# A minibinder on the loops of a bacterial nitroreductase domain

The surface that this binder covers, on a bacterial nitroreductase domain-containing protein, consists mostly of loops, bordered by short stretches of strand and helix. The binder is a helical protein of 85 residues. Every structure described here, and every gain, loss or tie in binding, is a computational estimate rather than a measurement.

Target sequence: MGEIVMKQNGLMELLKTRRTYRRFDQTKKIPDDAVNDIVRAQQYASCGNNRQPLRYIVVRDEKLVDEIFGITRWAASLPPEQGQPKDGEHPVMFVVVLEDNKLKNAITGTDAGLAISNMTLAAWNHGIGSCIIANVKKDALKELLSIGEEYTVNCVVAFGYPTHKSTIVEVGNDEKLSYYLDDNRDYVVPRKKIEDVVKFM

Starting binder: SSNFDFSGEEEEDVVDIAGFIIDLLNVDYFNIEELEEREEEAEGLIEYFEDNPDGEISKKHREYLIEQLKEKLEDVRKLLKKRRQ

At the start, the binder's helices 1 and 3 meet over the target loop running from R73 toward P80. Helix 1 also reaches target N135, K176 and S178, and the loop after it reaches target E99 and K138. Each mutant is built on the baseline, the best design so far, and compared with it. Below, residues belong to the binder unless assigned to the target.

## Helices 1 and 2

The first swap is R38Y, in helix 2, where the arginine has no lasting contact with the target. If we introduce it, the prediction is tighter binding, and the mutant becomes the baseline. The tyrosine also stays clear of the target, although K72 gains a hydrogen bond to target N135. The benefit is presumably indirect.

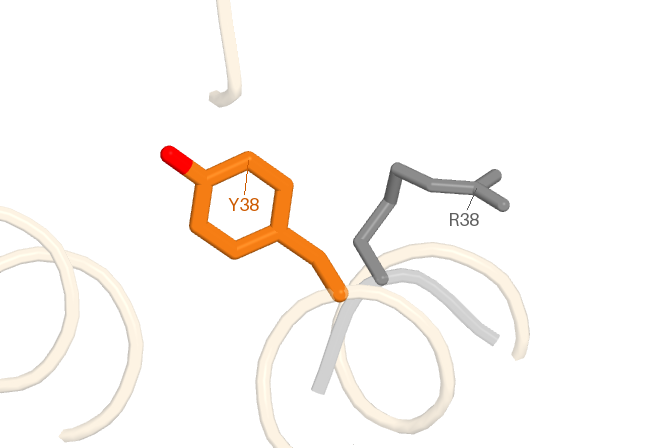
R38Y, with no target residue near enough to draw; in the close-ups, old side chains are gray, new ones orange and target residues blue. Dashes in these pictures mark polar contacts in a single prediction; the text goes by what most predictions agree on, which may be fewer bonds.

D13S and I22F alter helix 1, where D13 forms a salt bridge with target K176, and I22 rests on target A76 while its backbone hydrogen-bonds to target N135. In this mutant, predicted recognition of the target is far poorer than in the baseline. No reliable binding geometry emerges. Lost charge pairing or crowding by the phenyl ring could be responsible.

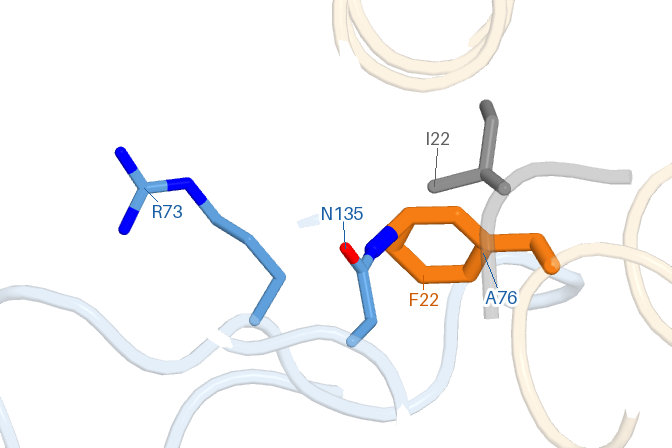
I22F with target R73, A76 and N135.

L24N replaces a helix 1 leucine that only grazes target A134. Adding it should make binding tighter, according to the prediction, and it is carried forward. The asparagine is just as marginal a contact, but N26 gains a hydrogen bond to the backbone of target N154. The swap may help the neighbouring loop settle.

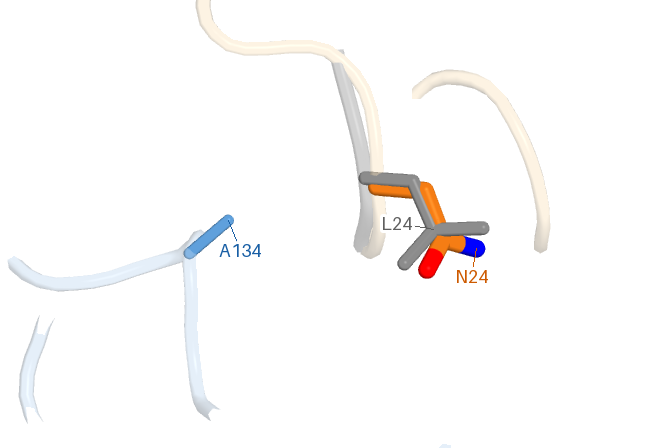
L24N beside target A134.

## Along the target's R73 to P80 stretch

Q68F changes a helix 3 glutamine that lies against target R73. Basically, it pushes predicted binding downward, and it is set aside. The ring also lies against the arginine, and Y64 gains packing on target Q84, while E12 loses its packing on target K176. These shifts do not clearly explain the decline.

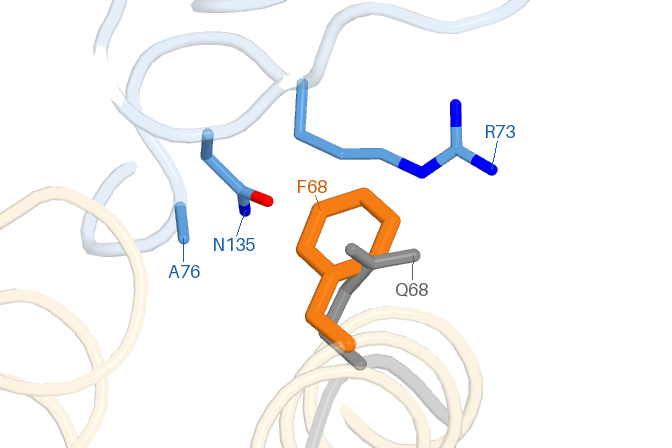
Q68F with target R73, A76 and N135.

The next mutant combines G19Y, D23V, H61M and Y64L. G19 skims target A76 and S77, while D23 lies against target A75 and A76 and hydrogen-bonds to the latter's backbone. H61 bonds to the backbone of target A76 and L78 and leans on target L78 through P80. Y64 covers target A76 and P80 and bonds to target Q84.

If we introduce these swaps, we can expect much looser binding. The model cannot place the mutant with confidence. Valine, methionine and leucine are poor substitutes for hydrogen-bonding side chains, and tyrosine may not fit where glycine sat, but the effects cannot be separated.

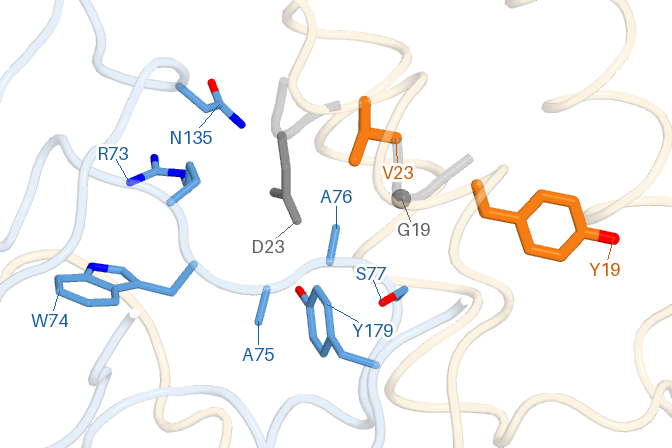
D23V and G19Y, overlaid on the earlier design's pose, with target R73 to S77, N135 and Y179.

D13R, V15L, D16H and L65I come together. Both aspartates pair with target K176, D16 also bonds to target S178, and V15 and L65 rest on target S77 and A76, respectively. In this mutant, computed recognition is poorer than in the baseline. L15 and I65 keep their partners and H61 gains packing on target S77, but R13 makes no stable contact and H16 merely brushes target S178. Removing the acids from beside the lysine is the likeliest cost.

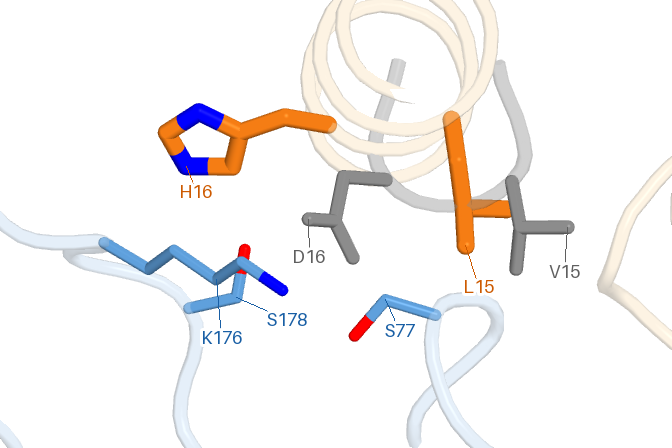
D16H and V15L with target S77, K176 and S178.

D23N and K60R are chemically conservative swaps, at the aspartate bonded to the backbone of target A76 and a lysine lying on target P80. Adding them is predicted to make binding much weaker. R60 still lies on the proline, but N23 retains only glancing contacts. The I22 bond to target N135 disappears, as do the N26 bonds to target K138 and N154. This suggests that the carboxylate anchors its neighbours in a way an amide cannot, although K60R may contribute.

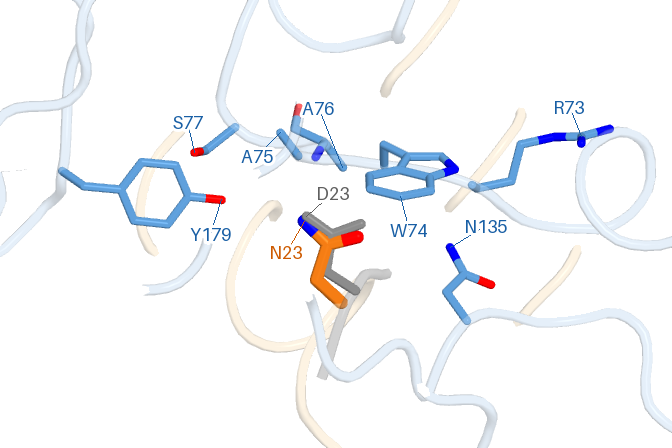
D23N with target R73 to S77, N135 and Y179.

D23T, N26Y, H61R and Y64R again alter the residues holding the target's A75 to P80 stretch, along with N26, which bonds to target K138 and the backbone of target N154. Basically, they push predicted binding sharply downward. No dependable placement is found. The new side chains are polar, so polarity alone seems insufficient; length and bonding geometry probably matter too.

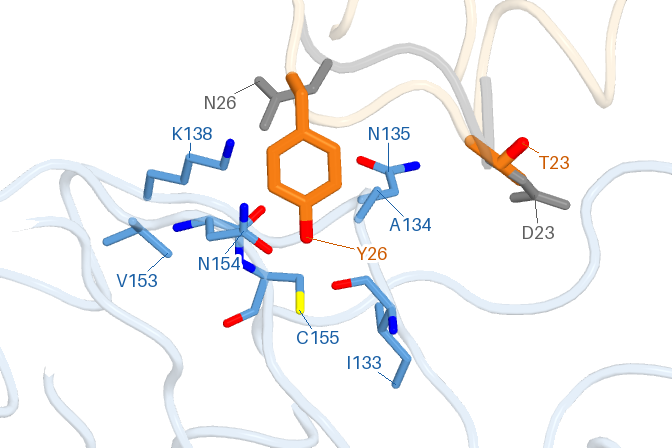
N26Y and D23T, overlaid on the earlier design's pose, with target I133 to N135, K138 and V153 to C155.

## From target R73 to the strands

F20D, E67K, Q68F and K72D form the next mutant. F20 and E67 have no persistent target partner, Q68 lies against target R73, and K72 now only skims target N135. If we introduce this set, the model gives tighter binding, and all of it enters the baseline.

D20 and K67 remain unengaged and F68 lies against target R73, while D72 forms a salt bridge with that arginine and a hydrogen bond to target N135. In addition, I22 packs against target R73, D28 meets target T152, and the backbones of D23 and target N135 bond. An acid should suit the arginine better than a lysine does, and Q68F alone was unfavourable, so K72D is a plausible contributor, though it is never tested alone.

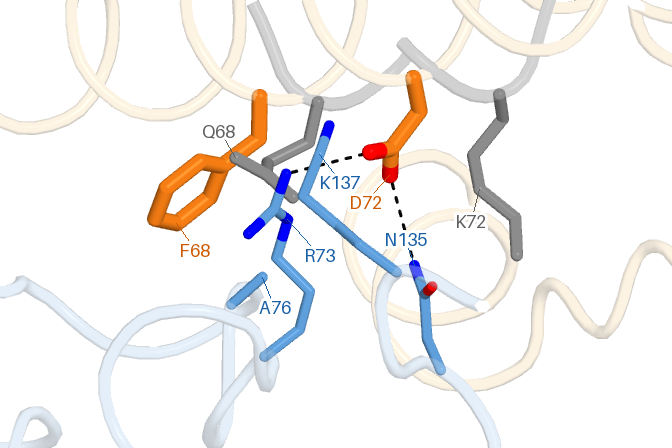
K72D and Q68F with target R73, A76, N135 and K137.

E12S and Y29L replace a glutamate that packs and pairs with target K176, and a loop tyrosine that packs and hydrogen-bonds with target E99 and N154. In this mutant, predicted recognition roughly equals that of the baseline, which stays. S12 hydrogen-bonds to the lysine, L29 lightly brushes target E99 and T152, and the I22 backbone gains a bond to target R73. The tyrosine's contacts appear dispensable here.

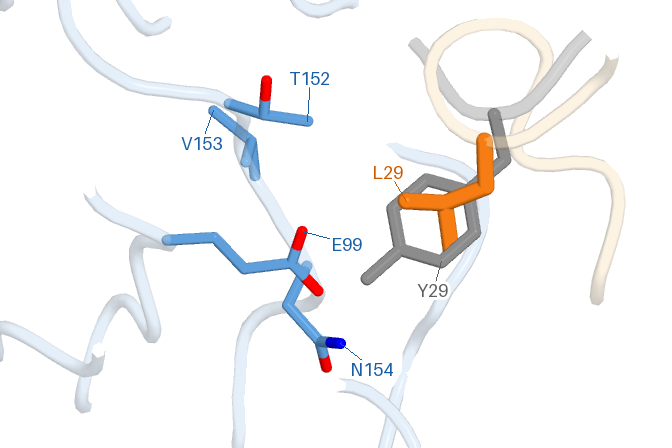
Y29L with target E99, T152, V153 and N154.

D23I and Y29K change that same tyrosine and the aspartate linking target A75, A76 and N135. Adding them is expected to make binding far weaker. The mutant has no trustworthy docked position. Since position 29 accepts leucine, suspicion falls on isoleucine's inability to hydrogen-bond through its side chain, though a lysine near target K138 could also hurt.

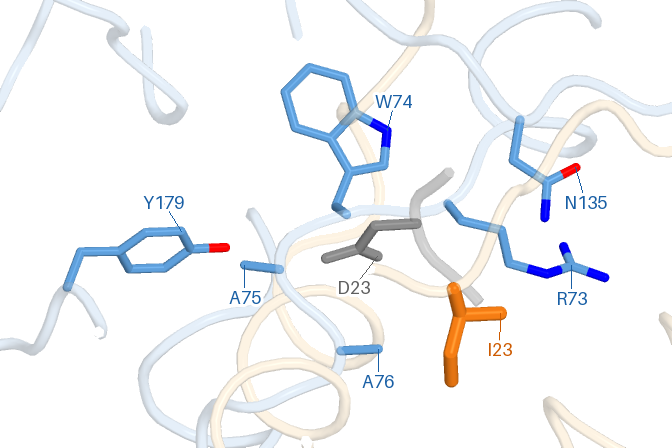
D23I, overlaid on the earlier design's pose, with target R73 to A76, N135 and Y179.

## The centre and margins of the interface

F6Y, near the N-terminus, and E40D, in helix 2, replace residues without lasting target contacts. Basically, they push predicted binding nowhere, and neither is kept. The new side chains also stay off the target, as one would expect of small changes outside the interface.

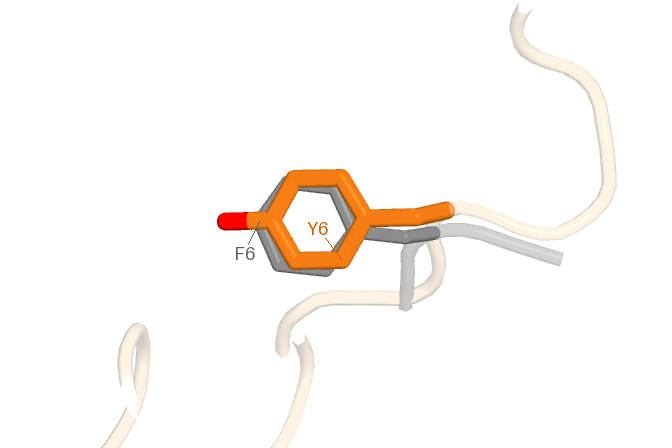
F6Y, with no target residue near enough to draw.

I22V, H61I, L65I and F68V act at the centre. I22 rests on target R73 and A76, L65 on target A76 and F68 on target R73, while H61 grips the target loop from A76 to P80. If we introduce them, the prediction is far looser binding. The model finds no convincing arrangement. Smaller side chains may leave gaps, and isoleucine cannot supply the histidine's hydrogen bonds, but no single swap can be blamed.

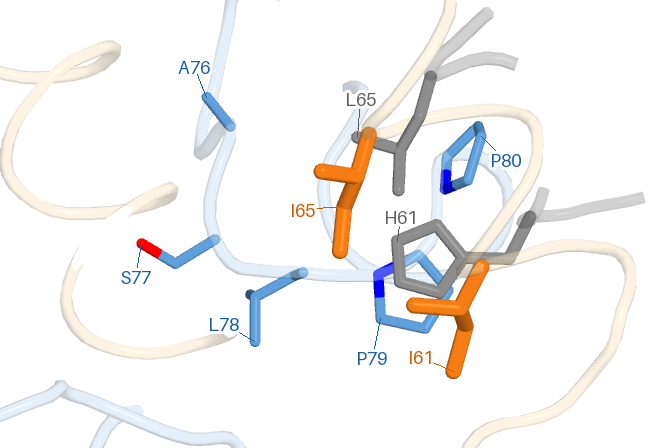
H61I and L65I with target A76 to P80.

A42I, in helix 2, and L79V, in helix 3, change residues that have no regular target partner. In this mutant, computed recognition is improved, and it becomes the baseline. Neither new side chain engages the target. However, the backbones of I21 and L25 gain bonds to target N135, and that of I22 to target R73, while Y29 loses its packing on target N154. Altered packing within the binder may seat the end of helix 1 better.

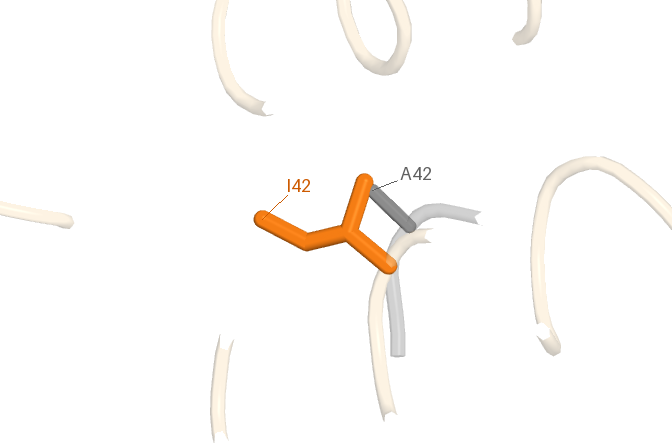
A42I, with no target residue near enough to draw.

V27P replaces a loop valine that grazes target K138. Adding it should make predicted binding little different, and it is not adopted. The proline makes no lasting contact, and N26 gains packing on the lysine but loses its bond to target N154. D28 loses both its salt bridge to target K138 and its packing on target T152, so this edge seems able to rearrange cheaply.

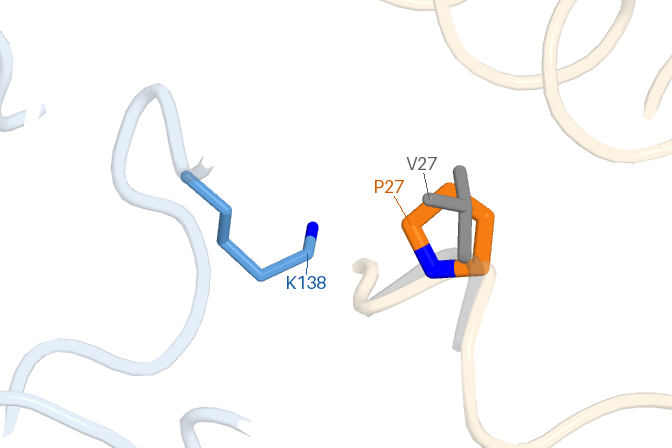
V27P beside target K138.

E10P changes an unengaged glutamate in the loop before helix 1. Basically, it leaves expected binding about where it is, and the baseline stands. The proline also stays off the target, and the loop apparently accommodates it.

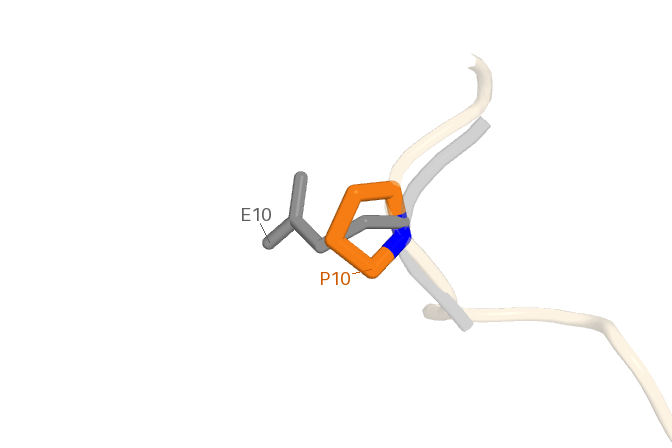
E10P, with no target residue near enough to draw.

E12S alone replaces the glutamate lying against target K176. If we introduce it, the model shows essentially steady binding, so the baseline is retained. The serine hydrogen-bonds to the lysine, and the nearby D13 may supply enough negative charge.

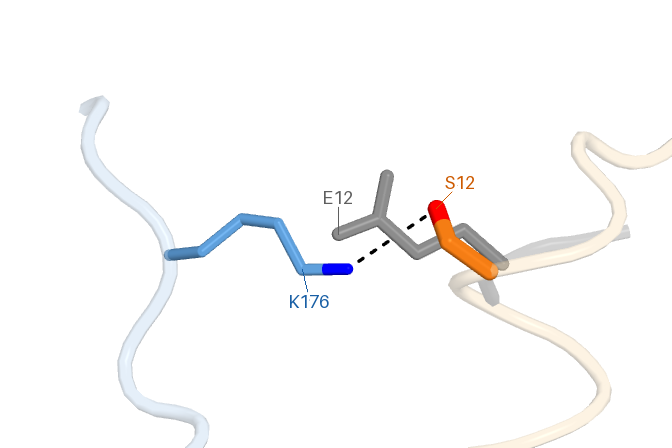
E12S beside target K176.

## The interface as a whole

The best design carries F20D, L24N, R38Y, A42I, E67K, Q68F, K72D and L79V. It is predicted to bind far better than the starting design, with a confidently modelled interface.

Final binder: SSNFDFSGEEEEDVVDIAGDIIDNLNVDYFNIEELEEYEEEIEGLIEYFEDNPDGEISKKHREYLIKFLKEDLEDVRKVLKKRRQ

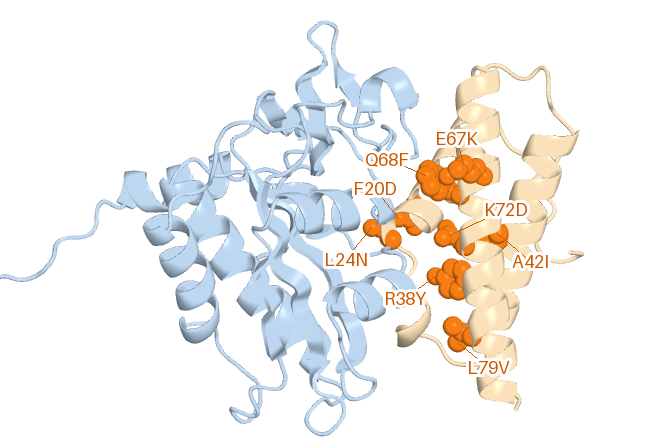
The final complex, with the target pale blue, the binder pale orange and side chains that differ from the start as orange spheres.

The predictions favor a binder that holds the backbone of the target's A76 to L78 loop with D23 and H61, and covers target A76 and P80 with the nonpolar surfaces of I22, Y64 and L65. They also favor backbone hydrogen bonds from the end of helix 1 to target N135. Acids suit the basic rim: D13 and D16 near target K176, and E71 and D72 near target R73 and K137. F68 is favored only in the company of other swaps, including K72D.

Positions 12, 27 and 29 tolerate the serine, proline and leucine substitutions respectively, and positions off the interface can help indirectly. The predictions argue against replacing D23 or H61, stripping the acids from beside target K176, or reshaping several central side chains at once, with the caveat that all of this evidence comes from combined swaps.